A phenylalanine in a loop marked one side of this binding site, and a helical stretch rich in greasy side chains formed the other. The target was a cytosolic fatty-acid binding, calycin-like domain protein from Strongyloididae, and the binder a helical miniprotein of 73 residues. All structures and binding effects were predicted from modelled interfaces, and none was measured.

Target: MVEEFAGEWIDSVFENMDEYLKEVGIGFLIRKLAKTIKDKCIMKIEGDKVTLITESTFKNHTISWVMNEKTLINTIDGRKHYSIFTYENGKMIENQFPYNKGDKISTITRHIENGKLVITMECNGVKAIATYTRA

Starting binder: ESEAERFERVALEVVQAGYEVMKAIKKAKAEKGESASEDLKEFKEDLEKLKKLGPDSKRLHAFADEMFEKAKQ

This is the structural model for those sequences.
């Protein structure tokens, strides 16, 4: 159930993030910023409503969604997309849809593995992984 | 420190770091006889995005413009 994602997640480790960000259309300046960031994620769950708080050196950012409902998401880097979050087989899956025609979109999957939050991000076949430790 | 002040401080640091990266790219490409014009275009586009990312800041706008002009030279 999505409740397993609740709590505070720290000590981020990223794999192939620069290539993924490039594929989604993030410029080198913002990608440079991303390489220097350490962030903390706080996930709060109230029934079907999930709130994700990201605290970083650059900016603090909050998004909220209701599971299985199309939600307008504003990303920390200023992009917009619609997302539908679903849960199946221990995974929370975010399917993104364009806000503007031609916007790049991703599929993002979250699961718990060996007590760690594993986030897989994929855009046009380019995959990145973020791993957090429970605080 | 307000959210606007924090954004401004971090954004100014990012602009400075981006300029240092651009200097390194220009030097490396010049040594290979290659143009950095596409890199410079991308830098400009990112600076414009950064200016709009958070609360409006005259200081950020001025510094971003200055760093872009220096990177062109």
């Amino acid at each position: 159930m999505v409740e397993e994602f609740a709590g505070e997640w720290i000590d981020s480790v990223f794999e192939n993030m620069d290539e993924y960000l490039k594929e989604v259309g993030i410029g080198f300046l913002i990608r440079k910023l991303a390489k220097t960031i350490k962030d903390k994620c706080i996930m709060k769950i109230e029934g079907d409503k999930v709130t994700l708080i990201t605290e970083s050196t650059f900016k603090n950012h909050t998004i909220s969604w209701v599971m299985n409902e199309k939600t307008l998401i504003n990303t920390i880097d200023g992009r917009k997309h619609y997302s539908i979050f679903t849960y199946e087989n221990g995974k929370m899956i975010e399917n993104q849809f364009p806000y503007n025609k031609g916007d790049k979109i991703s599929t993002i999957t979250r699961h718990i593995e060996n007590g760690k939050l594993v986030i897989t991000m994929e855009c046009n076949g380019v995959k990145a992984i973020a791993t957090y430790t429970r605080a | 420190e307000s959210e606007a002040e924090r954004f401004e401080r971090v954004a100014l640091e990012v602009v400075q770091a981006g300029y240092e990266v651009m200097k390194a790219i220009k030097k490396a490409k010049a040594e290979k006889g290659e143009s950095a014009s596409e890199d410079l275009k991308e830098f400009k586009e990112d600076l414009e995005k950064l200016k709009k990312l958070g609360p409006d800041s005259k200081r950020l706008h001025a510094f971003a413009d200055e760093m872009f002009e220096k990177a062109k030279q």

At the start, the binder's first helix laid F7 and V10 against target F58, V14 against L29 and L33, and V21 against F28. On its second helix, F43 and L47 touched target L29, D46 hydrogen-bonded to the backbone of F28 and L29, and L53 reached F58, K59 and D77. Each step mutated the binder in the baseline, the best design up to that point.

## Step 1: E3→K + F7→L

The predicted interface for E3→K + F7→L was likely worse than the baseline's. E3 had grazed target K59, and F7 had rested on F58. Lysine may have repelled K59, or leucine may have been a poor substitute for the ring, but no reliable pose emerged to tell.

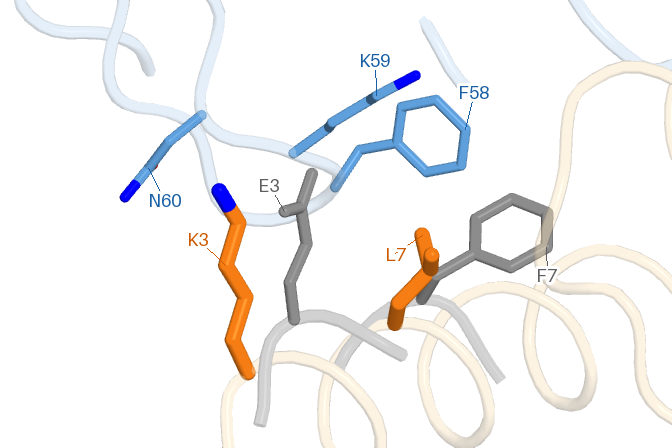
E3→K + F7→L laid onto the earlier pose near target F58, K59 and N60, with old side chains gray, new ones orange and target residues blue. These views use one predicted model apiece and draw its polar contacts as dashes; the discussion ignores those that don't recur across predictions.

## Step 2: E3→R + V14→I

Predicted binding with E3→R + V14→I improved greatly. Where E3 had only brushed target K59, R3 lay against F58 and hydrogen-bonded to N60 and the backbone of S56 and T57. Arginine's reach and multiple donors plausibly suited this loop. The larger I14 kept target L29 and L33 and added K32.

Binder R6 also gained F58, F7 gained L33 and K49 gained I30, while F43 left F28 and L53 lost its hydrogen bond to K59. Both mutations entered the baseline, their shares unresolved.

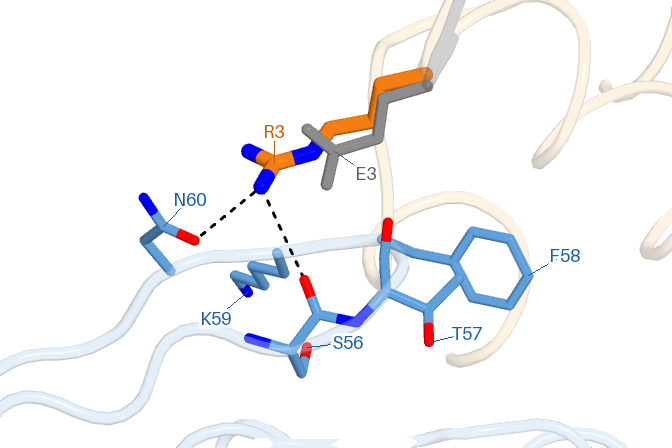
E3→R beside target S56 through N60, with the old binder laid onto the new pose.

## Step 3: K52→L + G54→F

In simulations, the K52→L + G54→F variant was predicted to bind less favorably than the baseline. K52 had skimmed target K59, and L52 found no lasting partner. G54 had been at the edge of F58, whereas F54 met L33. Binder R3, R6 and V10 all lost F58, which probably outweighed new contacts with T57 and L53's move onto F58.

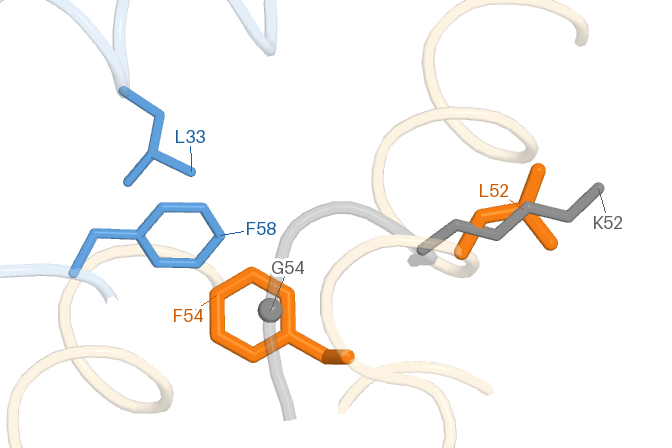
K52→L + G54→F near target L33 and F58, with the old binder laid onto the new pose.

## Step 4: R3→E + L53→Y

Taken together, R3→E + L53→Y appeared to disfavor predicted binding strongly, and the model gave no dependable pose. Glutamate could not donate the hydrogen bonds R3 had made to the target loop. Tyrosine may also have been too bulky where L53 had fitted among target I30, L33 and D77.

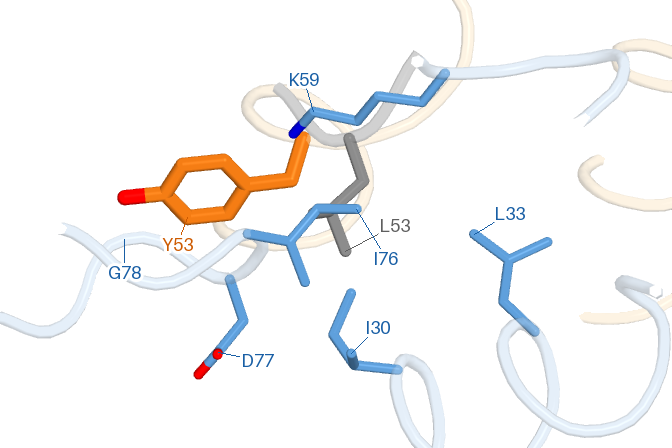
L53→Y with target I30, L33, K59, I76, D77 and G78.

## Step 5: D46→S + K49→R

For D46→S + K49→R, predicted affinity fell sharply. D46 had touched target G27 and L29 and bonded to the backbone of both F28 and L29, while S46 held only L29. R49 touched I30 just as lysine had. A carboxylate can accept hydrogen bonds from several amides at a helix's start, so its loss seemed the likelier cause.

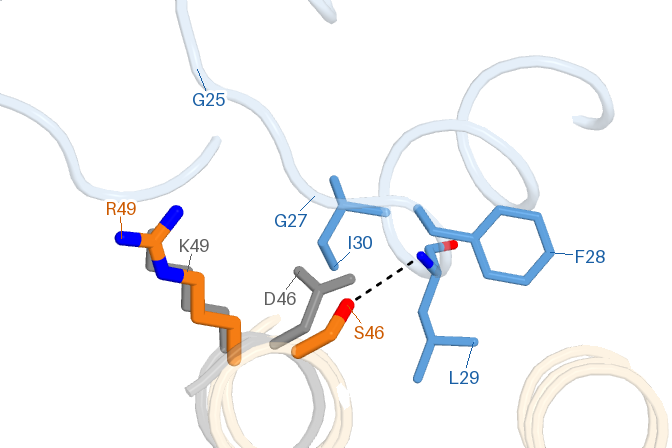
D46→S + K49→R with target G25, G27, F28, L29 and I30.

## Step 6: K52→R + L53→P

The computed verdict on K52→R + L53→P was a severely impaired binder. It could not be placed with confidence. K52 had contributed little beside target K59, but proline removed the leucine that met I30, L33 and D77 and may have distorted the second helix.

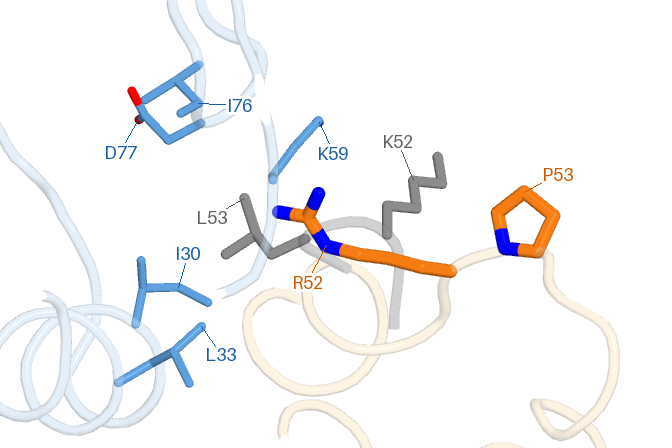
K52→R + L53→P laid onto the earlier pose near target I30, L33, K59, I76 and D77.

## Step 7: D46→Y + L53→W

The modelled interface for D46→Y + L53→W was likely far worse than the baseline's, and its pose was uncertain. Large rings replaced both the carboxylate at the target's F28 and L29 backbone and the leucine against I30 and L33. Crowding at either position could have been responsible.

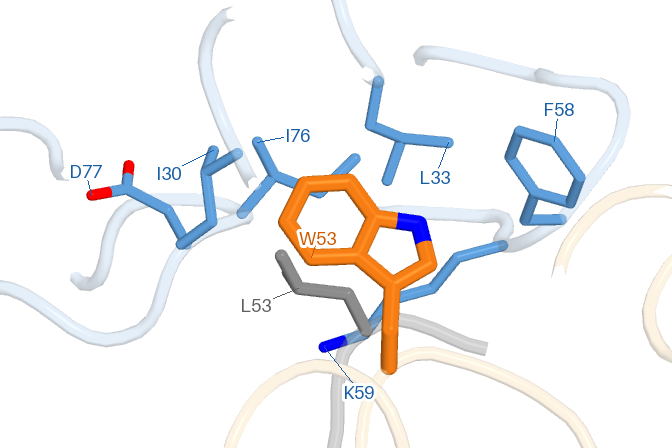
L53→W with target I30, L33, F58, K59, I76 and D77.

## Step 8: R3→M + V21→R

Predicted binding with R3→M + V21→R improved. M3 gave up arginine's hydrogen bonds to the target loop but stayed on F58, so those bonds seemed dispensable. R21 touched target F28 as valine had, perhaps adding an attraction between its positive charge and the ring.

Binder R6 gained T57 and A17 gained K32, while F7 and L50 lost L33. The pair was carried forward, with neither mutation tested alone.

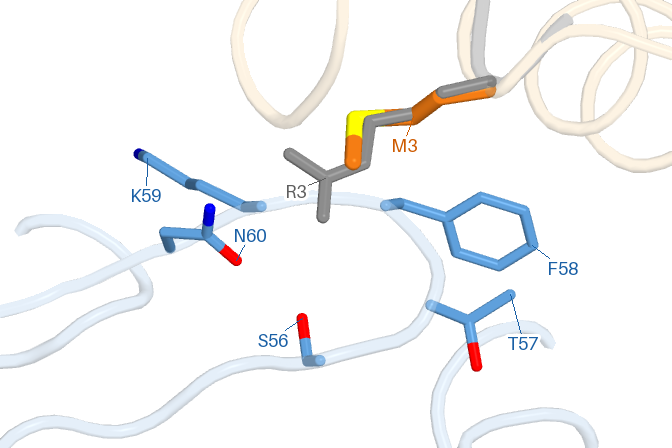
R3→M beside target S56, T57, F58, K59 and N60.

## Step 9: F7→V + G18→I

The F7→V + G18→I variant was computed to bind less favorably than the baseline. V7 still touched target F58, and I18 settled on L29, which glycine had hardly reached. However, binder M3 and R6 lost F58, and I14 lost L29. The interface apparently shifted, and new contacts with target T36 and K59 did not compensate.

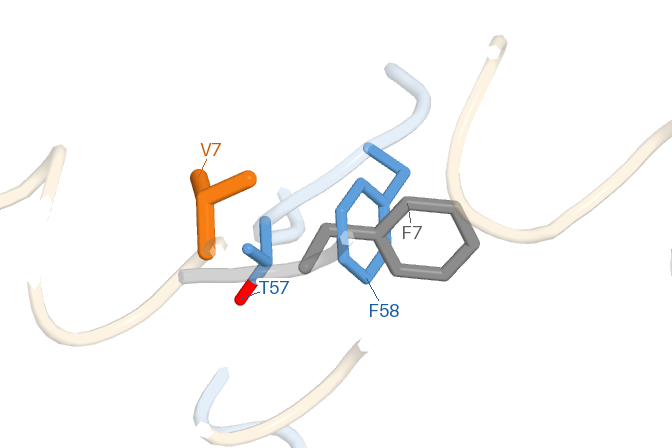
F7→V near target T57 and F58, with the old binder laid onto the new pose.

## Step 10: L47→F + G54→K

As a pair, L47→F + G54→K appeared to weigh heavily against modelled binding. F47 stayed on target L29, and K54 found no stable contact where glycine had skirted F58. Binder L53 lost both I30 and L33, suggesting that added bulk on one side or the other had dislodged it.

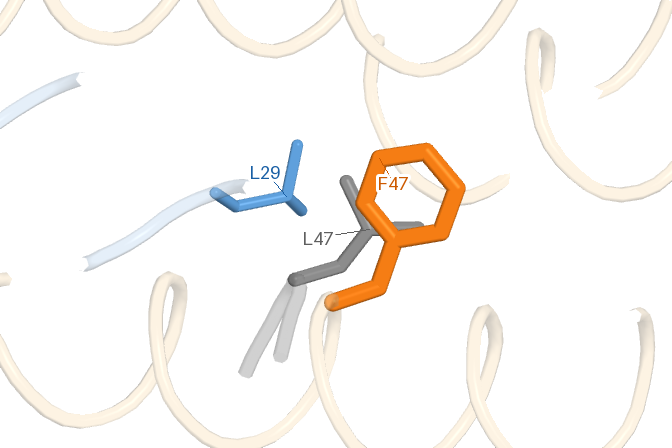
L47→F against target L29.

## Step 11: M3→V + D46→R

Expected affinity dropped steeply for M3→V + D46→R, which yielded no trustworthy pose. Valine may have been too short to replace M3 on target F58. Arginine put a hydrogen-bond donor where D46 had accepted bonds from the target backbone, a probable mismatch.

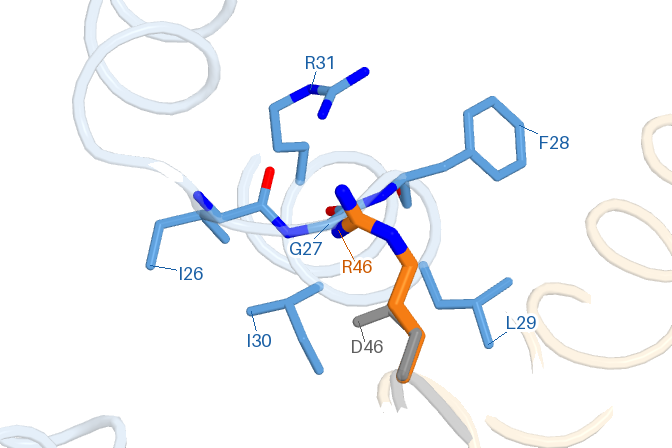
D46→R laid onto the earlier pose near target I26 through R31.

## Step 12: D46→E + L53→N

The D46→E + L53→N variant was predicted to be an impaired binder. E46 kept aspartate's contacts and added a bond to the backbone of target I30. N53 hydrogen-bonded to K59 but abandoned I30, L33 and D77. Binder R6 also left the loop, and F43 left L29. The extra hydrogen bonds apparently did not repay the lost packing.

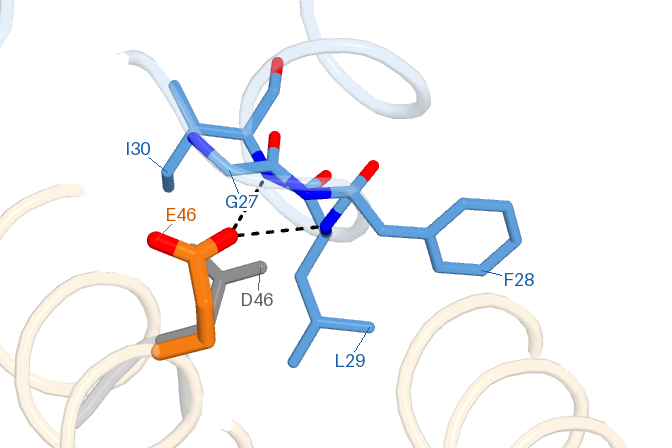
D46→E with target G27, F28, L29 and I30.

## Step 13: R6→L + I14→L

The computed interface for R6→L + I14→L was likely worse than the baseline's. L6 kept target F58 but lost T57, and L14 kept K32 and L33 but lost L29. Binder A17, F43 and L53 each shed a contact too. Leucine is as greasy as isoleucine, so shape may have mattered at position 14.

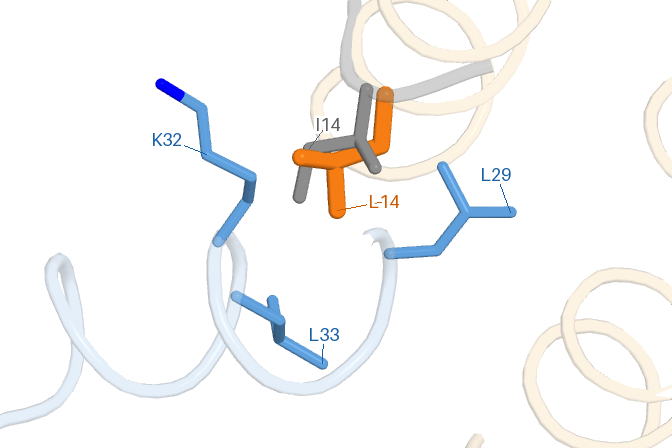
I14→L with target L29, K32 and L33.

## Step 14: R21→M + K52→G

Predicted binding with R21→M + K52→G worsened. M21 still lay on target F28, and G52 lost only a marginal contact with K59, so the contacts explained little. The missing charge beside the ring, or glycine's tendency to loosen a helix, might have been the cost.

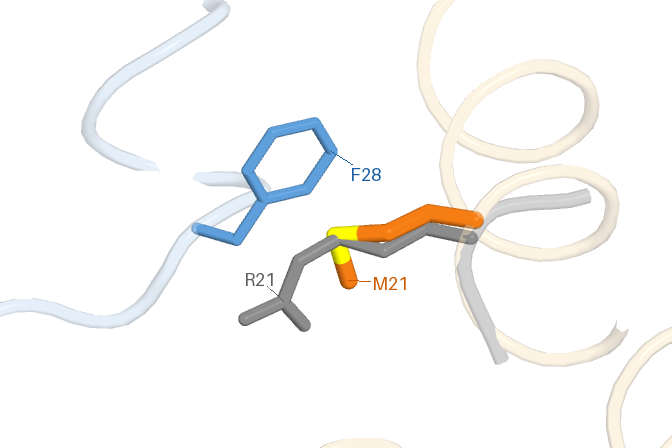
R21→M against target F28.

## Step 15: R6→L + R21→M

In simulations, R6→L + R21→M was predicted to bind less favorably than the baseline. L6 again held target F58 without T57, and M21 remained on F28. Each mutation had now featured in two losing pairs, hinting that the arginines offered more than greasy surface, though neither was isolated.

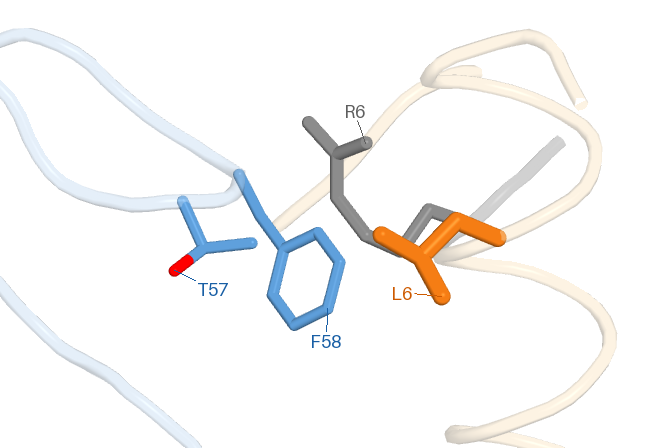
R6→L with target T57 and F58.

## Step 16: I14→V + D46→E

Taken together, I14→V + D46→E appeared roughly neutral for predicted binding, and the baseline was retained. V14 kept target L29, K32 and L33, and E46 again added the backbone bond to I30. Binder V10 gained L33 while K49 lost I30. Unless the two effects cancelled, both mutations were tolerated, pointing to L53→N as the liability in step 12.

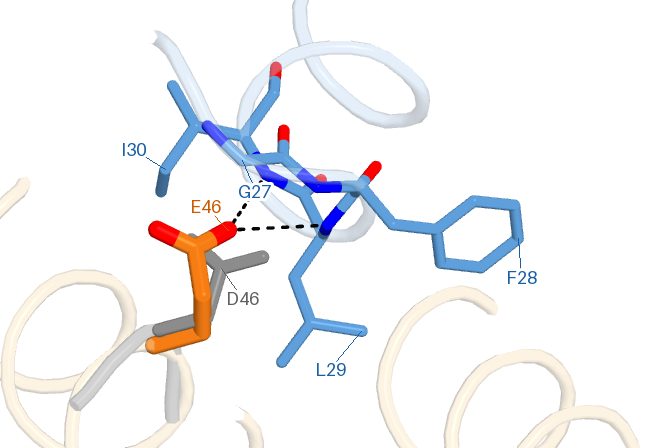
D46→E beside target G27, F28, L29 and I30.

## What the target wanted

The best design came from step 8 and differed from the start by E3→M + V14→I + V21→R. It had a confidently modelled interface and was predicted to bind far better than the starting design.

Final binder: ESMAERFERVALEIVQAGYERMKAIKKAKAEKGESASEDLKEFKEDLEKLKKLGPDSKRLHAFADEMFEKAKQ

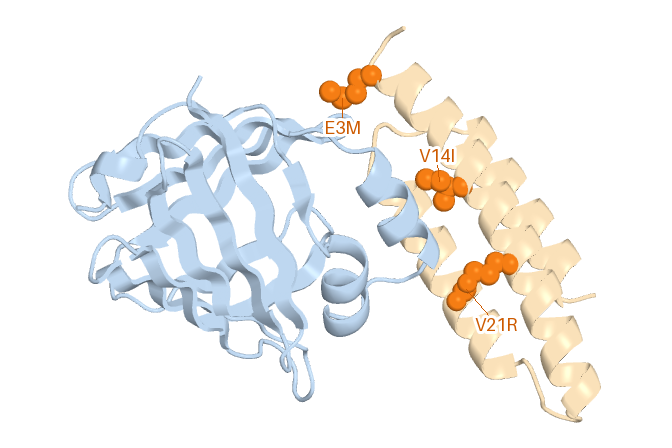
The final complex, with the target pale blue, the binder pale orange and side chains that differ from the start as orange spheres.

The predictions favored surrounding target F58 from the binder's first helix, with a long side chain at position 3 (methionine or arginine), plus R6, F7 and V10. They favored isoleucine or valine at 14 against target L29, K32 and L33, and arginine at 21 against F28. On the second helix they favored a carboxylate at 46, aspartate or glutamate, facing the target backbone at F28 and L29. Leucines at 47, 50 and 53 covered the greasy patch of target L29, I30 and L33.

The predictions disfavored losing the acid at 46, placing a ring, proline or asparagine at 53, shrinking F7, and enlarging G54. Since all mutations came in pairs, these preferences remained inferences. Across the steps, new contacts generally failed to pay when they came with lost packing on target F58 or the greasy helix.